# A helical minibinder against a DUF4332 protein

The target is a DUF4332 domain-containing protein from Halothiobacillus, or possibly one domain of it.

Target sequence: MATAVTDLRGMTDALLTECKVQNIRDVDQLTEALASPAARKQWADKAGMPTQEILTLANRADLSRINGVGGAFSDLLEAAGVDTVKELAHRRADNLHQKMLEVNAEKKLTMREPTPAQVEDWIAQAKTLGGKISY

Starting minibinder, 93 residues: SEEKKILNIAEKRLDKTFNVIMEDLPDDKKLKKLYKKAKKLIRKNLEKAIKALEEFFKYLSKIGIKDEQHAYQYEVIKEIIEALKKLLKKKNQ

This is the structural model for those sequences.
């Protein structure tokens, strides 16, 4: 079951209102809606939000399509340089896992660090789901 | 402005891509120098920024690691260069 847009970290009232208008309820739908720069510009204009903020939320919605990647793990992936499913699909599991441990030691974004098996699983899911976000 | 928004996204993508590359090439001073030159120029002179990025990419392509992770990062750099060239062409029209 896909994550609801109401559960997406950093979701704003302005963007949630536009999601309701467009009948968008989950991160799969939101990722599709915000996939292109043109779409993100249109939503930014309607919501009265900066385009960069819309892109940040679109990336979070995209990553949330991965089962097991929520809140703190999504923050940790972002800090490790992985914003999207497409980027995740191309990372080496050992390299990414080590980077996530290093970043968390510095920033303390999560109390429970991901295991190597979890990172391998996320990458496998990413390769199956495919990237949606363009620039 | 629309130009400013495009440049913001390009700069952030470049920074992220560079950081991933430097995980495996942390001691390459010329790569860092070329990156910093390109980054400084992005908001000052678009034409010179594109040339600096092309120089950065050419050097990186010569010395870089040849695997799938790094091949993706090289494609991101190409995308950035093409986006900036498109922007430059629009400004000159």
């Amino acid at each position: 079951m896909a994550t609801a847009v109401t559960d997406l970290r950093g979701m704003t009232d302005a963007l949630l209102t536009e999601c309701k208008v467009q009948n968008i309820r989950d991160v799969d739908q939101l990722t599709e809606a915000l996939a292109s720069p043109a779409a993100r510009k249109q939503w930014a204009d309607k919501a009265g939000m900066p385009t960069q903020e819309i892109l940040t939320l679109a990336n979070r919605a995209d990553l949330s399509r991965i089962n097991g990647v929520g809140g703190a793990f999504s923050d940790l992936l972002e800090a490790a340089g992985v914003d999207t499913v497409k980027e995740l699909a191309h990372r080496r599991a050992d390299n990414l896992h080590q980077k996530m441990l290093e970043v968390n030691a510095e920033k303390k974004l999560t109390m429970r660090e991901p295991t190597p098996a979890q990172v391998e699983d996320w990458i496998a899911q990413a390769k199956t789901l495919g990237g949606k976000i363009s620039y | 402005s629309e130009e400013k928004k495009i440049l913001n996204i390009a700069e952030k993508r470049l920074d992220k891509t560079f950081n991933v590359i430097m995980e495996d090439l942390p001691d390459d001073k010329k790569l860092k120098k070329l990156y910093k030159k390109a980054k400084k120029l992005i908001r000052k002179n678009l034409e010179k920024a594109i040339k600096a990025l092309e120089e950065f990419f050419k050097y990186l392509s010569k010395i870089g690691i040849k695997d799938e992770q790094h091949a993706y990062q090289y494609e991101v750099i190409k995308e950035i260069i093409e986006a900036l060239k498109k922007l430059l062409k629009k400004k000159n029209q």

The binder meets the target with two helices. Helix 1 runs past target Gln52, Leu55 and Tyr135 to the acidic pair Asp83 and Glu87, and on to Arg91. Helix 4 covers target Lys86, Glu87, His90, Arg91 and Arg92 and reaches Lys127.

All structures here are computed, and each verdict on binding is a prediction from a modelled interface, not a measurement. Each design is made from, and compared with, the best so far, called the parent. Replacements are always in the binder.

## The two contact helices

Replacing Ile9 with Thr and Lys16 with Tyr gives a large predicted loss. In the parent, Ile9 rests against target Leu55, while Lys16 lies over target Gly81 and forms salt bridges with Asp83 and Glu87. The new design cannot be placed reliably on the target. Losing either the hydrophobic contact or the charge pairing could be responsible.

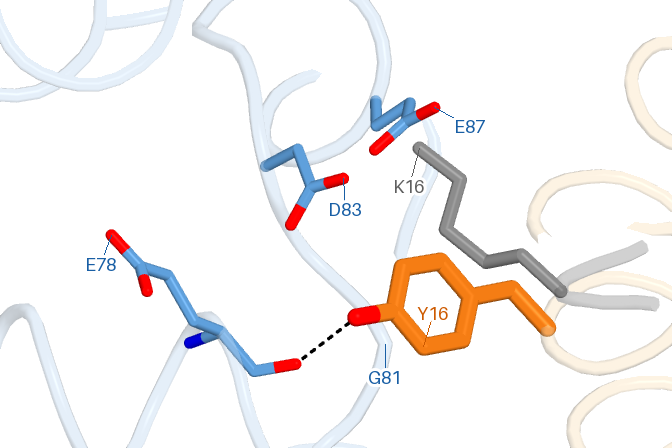
Lys16 to Tyr, with the old side chain gray, the new one orange, and target Glu78, Gly81, Asp83 and Glu87 blue. The close-ups each come from a single predicted structure, whose polar contacts are dashed; the description keeps to bonds found in a majority of the models.

Glu2 to Tyr leaves the ranking about level. The glutamate only grazes target Lys41 and the tyrosine finds no lasting partner, so this position appears to contribute little. The parent stays.

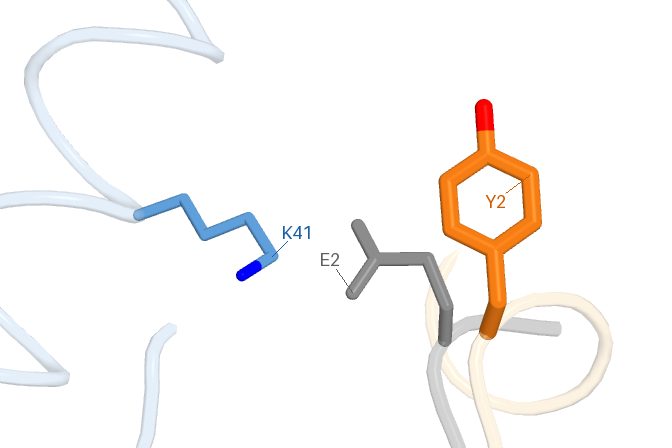
Glu2 to Tyr, beside target Lys41.

A design combining Arg13 to Pro with Tyr72 to Phe also ranks alongside the parent and is not kept. Phenylalanine covers target Lys86, Glu87 and His90 as tyrosine does, suggesting that the hydroxyl is dispensable. Pro13 gives up target Tyr135, and binder Ile9 and Lys12 part from target Leu55 and Gln52. The contacts do not explain why these losses are tolerated.

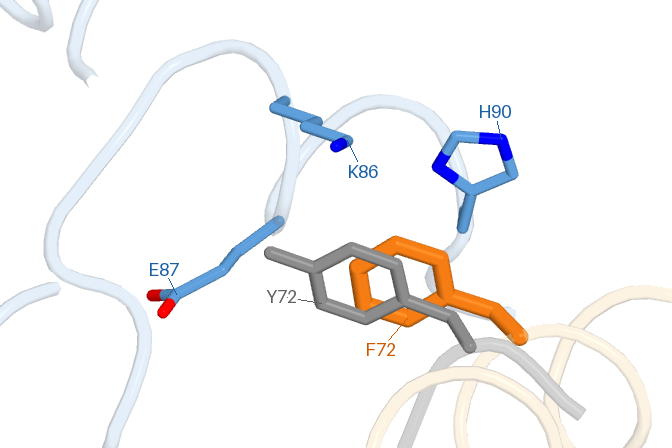
Tyr72 to Phe, with target Lys86, Glu87 and His90.

## The surfaces around target Thr51 and His90

Lys5 to Asp brings a large predicted gain. Where the lysine hardly reaches target Thr51, aspartate sits against it and forms a hydrogen bond, and binder Ile9 adds a contact with target Gln52. A compact hydrogen-bond acceptor plausibly suits this threonine better than a long, positively charged chain. Asp5 is carried forward.

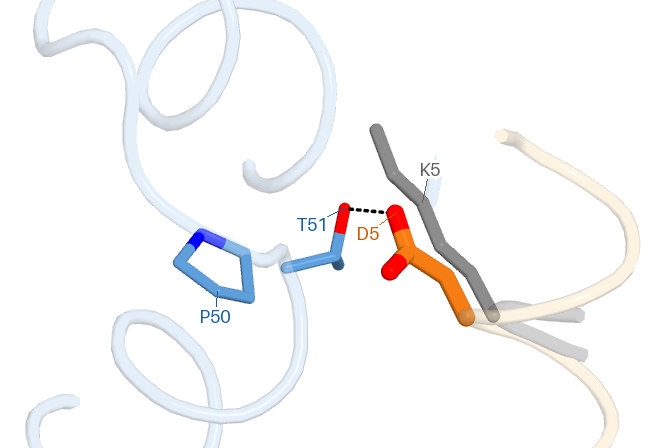
Lys5 to Asp, next to target Pro50 and Thr51.

With Asp67 to Tyr and Tyr72 to Ala, the binder is predicted to bind much more weakly. Ala72 retains only target His90 of the ring's partners, and Tyr67 loses the aspartate's marginal contact with target Arg92. Nearby, binder Glu68 leaves target His90, and binder Gln69 and Gln73 lose hydrogen bonds to the target's Arg92 backbone and Glu87. A new salt bridge from binder Glu75 to target Lys86 does not compensate. The missing ring is a likely cause, though the replacements are not separated here.

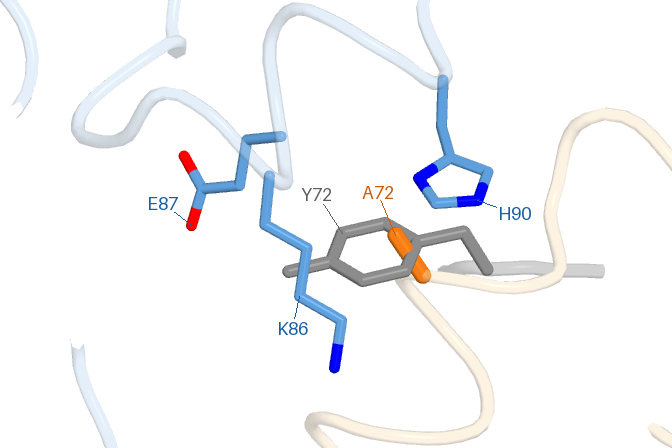
Tyr72 to Ala, facing target Lys86, Glu87 and His90.

Ile9 to Tyr ranks lower. The larger side chain trades target Gln52 and Leu55 for Tyr135. Binder Asp5 also fits less closely against target Thr51, and binder Gln73 loses its hydrogen bond to target Glu87. These losses seem to outweigh the aromatic contact and a new salt bridge between binder Asp67 and target Arg92.

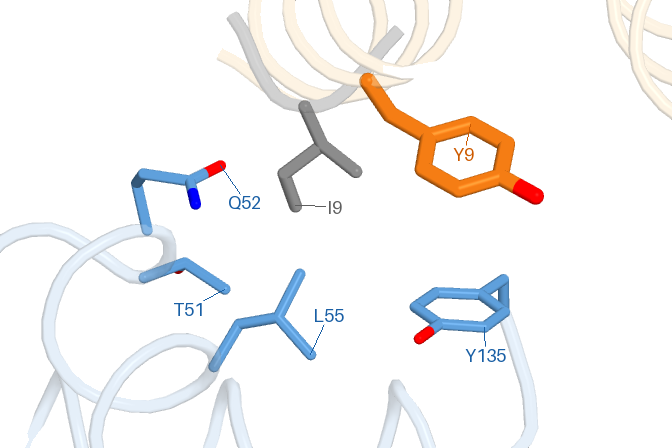
Ile9 to Tyr, among target Thr51, Gln52, Leu55 and Tyr135.

Pairing Asp67 to Tyr with Tyr72 to Thr is expected to hurt badly. No dependable binding arrangement emerges, so the new contacts are unknown. Threonine, short and branched, probably cannot span target Lys86, Glu87 and His90 as a ring does, although Tyr67 may share the blame.

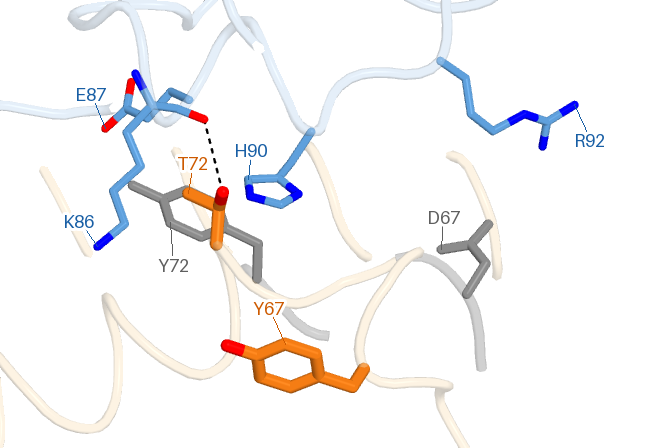
Tyr72 to Thr and Asp67 to Tyr, with target Lys86, Glu87, His90 and Arg92.

## The ends of helix 1

Asp5 to Gln makes no appreciable difference to the prediction, and the parent keeps Asp5. Glutamine hydrogen-bonds to both the side chain and the backbone of target Thr51. Since a neutral amide serves about as well, the advantage over lysine probably comes from hydrogen bonding or from removing a positive charge, with no need for a negative one.

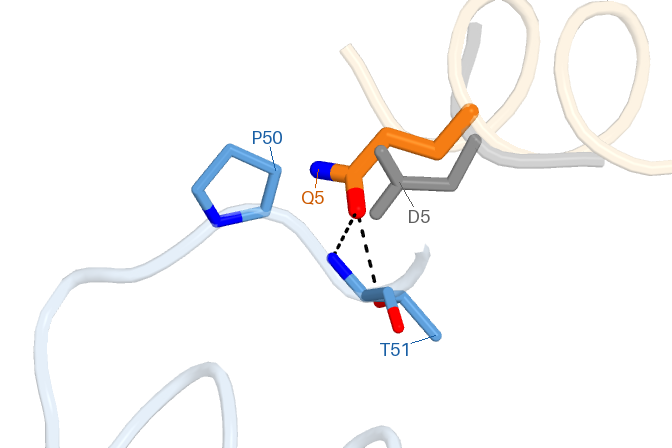
Asp5 to Gln, next to target Pro50 and Thr51.

Asn8 to Asp is likewise predicted to be neutral and is set aside. Both side chains merely brush target Gln52, so the added charge has little to act on.

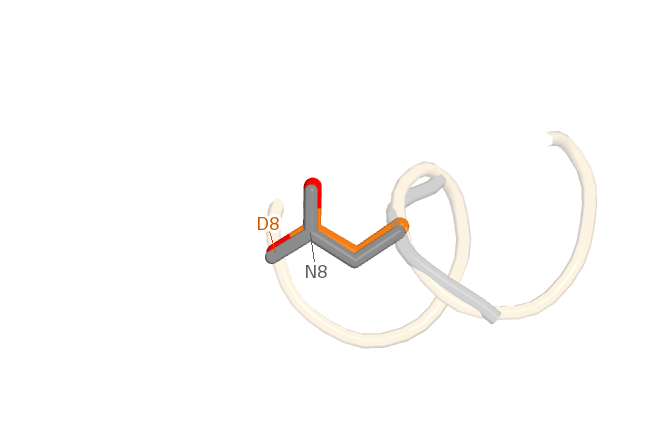
Asn8 to Asp, with no target residue near enough to be drawn.

Leu25 to Phe ranks higher and becomes the parent. Neither side chain at this loop position has a steady contact with the target, and the only interface change is that binder Lys16 lies less snugly against target Asp83. The contacts do not account for the gain; an effect on the binder's own fold is one possibility.

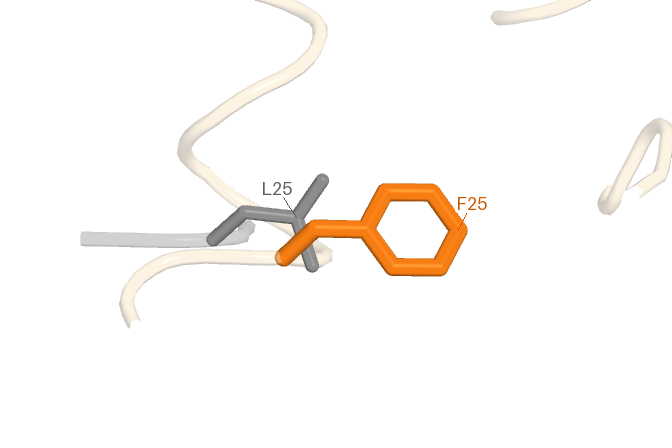
Leu25 to Phe, with no target residue close enough to show.

## Opposite target Tyr135

Arg13 to Phe gives a predicted loss. The ring still meets target Tyr135, now joined by binder Ile9, and binder Lys12 and Lys16 gain salt bridges to target Asp83 and Glu87. However, binder Glu2 leaves target Lys41, and binder Asp5 loses its close fit with target Thr51 and its hydrogen bond to that residue's backbone. Helix 1 may be gaining in the middle at the expense of its tip.

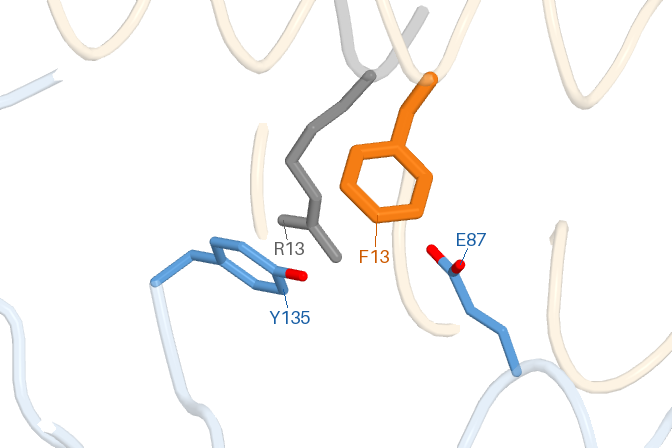
Arg13 to Phe, with target Glu87 and Tyr135.

The design carrying Arg13 to Gln ranks far lower. Glutamine fails to hold target Tyr135, which binder Ile9 touches instead. Binder Glu2 again leaves target Lys41, and the hydrogen bond from binder Asp5 to the target's Thr51 backbone disappears.

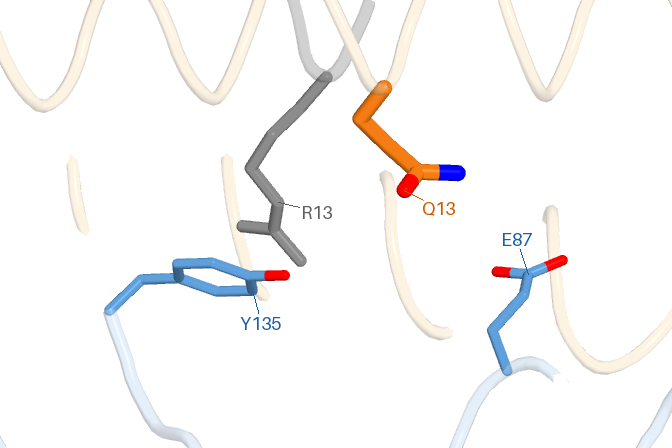
Arg13 to Gln, with target Glu87 and Tyr135.

A large predicted loss also follows Arg13 to Thr. Threonine does contact target Tyr135, and binder Ile9 adds target Thr51, so the contacts offer no clear cause. Arginine's reach or charge may matter in this parent, which keeps it. The tolerance of proline in the starting design, alongside Phe72, suggests that the preference depends on context.

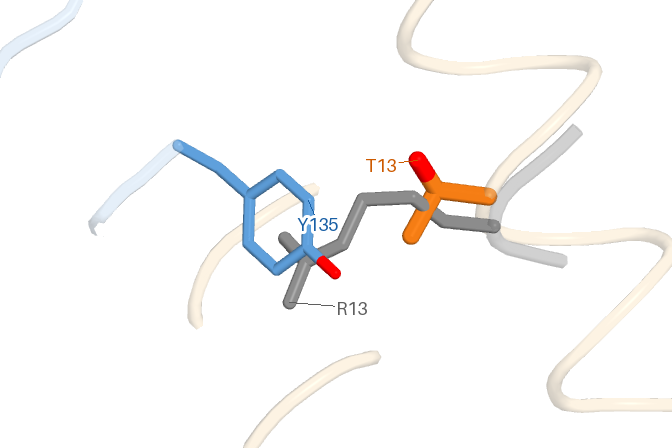
Arg13 to Thr, beside target Tyr135.

## Target Asp83, Glu87 and their neighbours

With Ile9 to Phe and Gln73 to Arg, the binder is predicted to bind more tightly, and both replacements are carried forward. Phe9 exchanges target Gln52 and Leu55 for Tyr135, while binder Glu2 and Asp5 lose close contact with target Lys41 and Thr51. Arg73 turns a hydrogen bond with target Glu87 into a salt bridge, at the price of approaching the like-charged target Arg91. This design alone cannot apportion the credit.

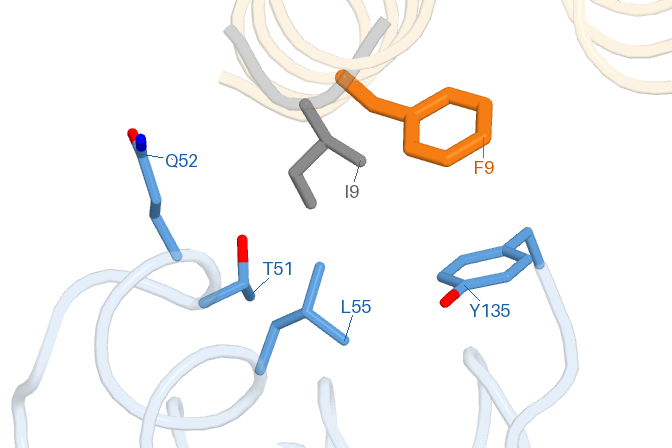
Ile9 to Phe, among target Thr51, Gln52, Leu55 and Tyr135.

Lys16 to Pro is expected to hurt severely. Proline touches target Gly81 but cannot supply the salt bridge to Asp83, and it tends to distort helices. Binder Glu23 gains target Asn95, while binder Glu68 loses its salt bridge to target Lys127 and binder Gln69 draws away from target Arg91. Both the lost charge and a disturbed backbone may contribute.

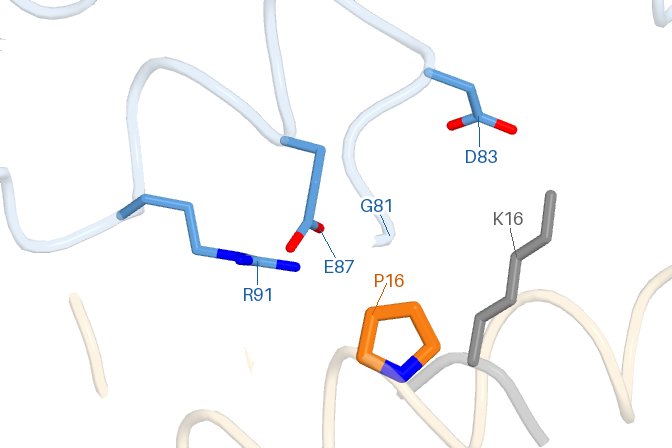
Lys16 to Pro, with target Gly81, Asp83, Glu87 and Arg91.

Tyr72 to Gly ranks far below the parent. With no side chain to cover target Lys86, Glu87 and His90, the binder has no trustworthy placement. This single replacement shows that position 72 matters in its own right, though glycine may loosen helix 4 as well as remove the ring.

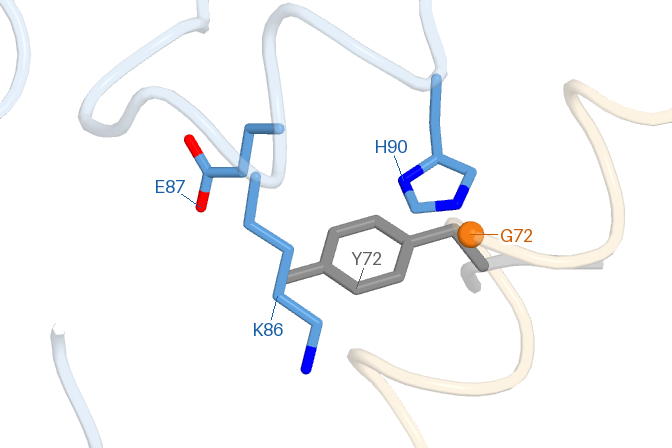
Tyr72 to Gly, facing target Lys86, Glu87 and His90.

Returning Arg73 to Gln produces a large predicted loss. The salt bridge to target Glu87 reverts to a hydrogen bond, and binder Glu75 loses its pairing with target Lys86. New links from binder Glu23 and Gln69 to target Arg91 do not make up the difference. Because Phe9 remains, the comparison points to Arg73 as the source of the pair's gain.

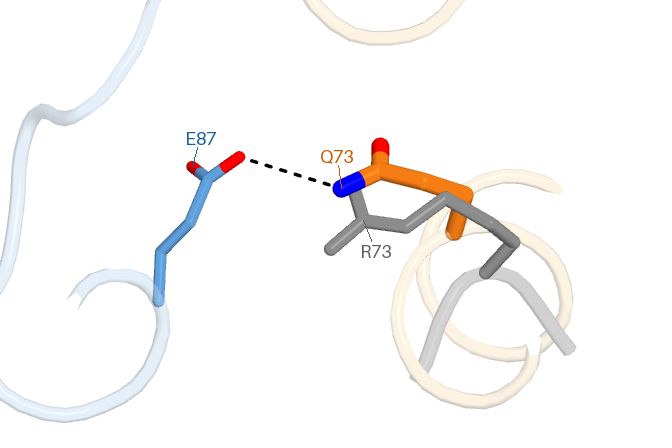
Arg73 to Gln, beside target Glu87.

Arg13 to Ala together with Tyr72 to Gln is predicted to weaken binding greatly. The modelled complex is too uncertain to assign contacts. The design removes both the arginine lying against target Tyr135 and the ring over target Lys86, Glu87 and His90, so either replacement could contribute. The parent stays.

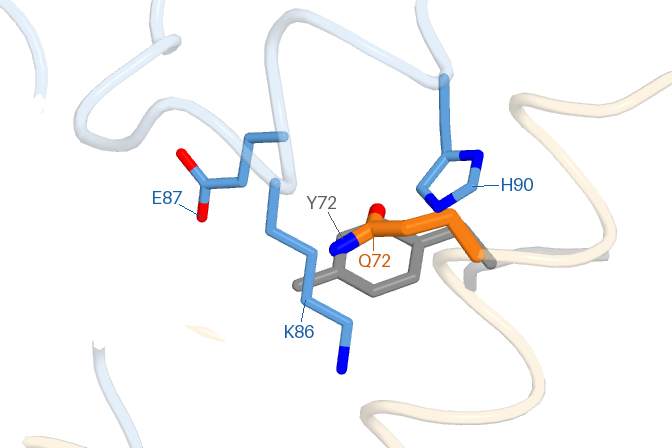
Tyr72 to Gln, with target Lys86, Glu87 and His90.

## The whole interface

The best design carries Asp5, Phe9, Phe25 and Arg73. It ranks far above the start, and its interface is predicted with confidence.

Final sequence: SEEKDILNFAEKRLDKTFNVIMEDFPDDKKLKKLYKKAKKLIRKNLEKAIKALEEFFKYLSKIGIKDEQHAYRYEVIKEIIEALKKLLKKKNQ

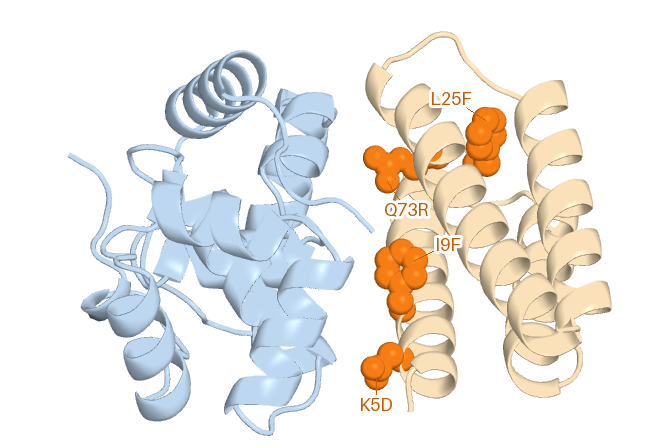
The final complex, with the target pale blue, the binder pale orange and the side chains that differ from the start as orange spheres.

The predictions favor an aromatic ring at binder position 72, tyrosine or apparently phenylalanine, laid across target Lys86, Glu87 and His90. They also favor positive side chains opposite the target's acids: binder Arg73 for Glu87 and binder Lys16 for Asp83. Around this centre, the model pairs binder Asp24 and Asp67 with target Arg92, binder Glu68 with target Lys127, and binder Glu75 with target Lys86, while binder Gln69 hydrogen-bonds to the target backbone. None of these outer contacts is tested alone.

On helix 1, the predictions prefer Arg13 against target Tyr135, and Asp or Gln over Lys at position 5, although the contact with target Thr51 is not a steady feature of the final model. Binder Phe25 is expected to help without a steady target contact, whereas Phe9 shows no benefit of its own. The changes to avoid are a small side chain at 72, proline at 16, glutamine at 73, tyrosine in place of Ile9, and Phe, Gln or Thr in place of Arg13.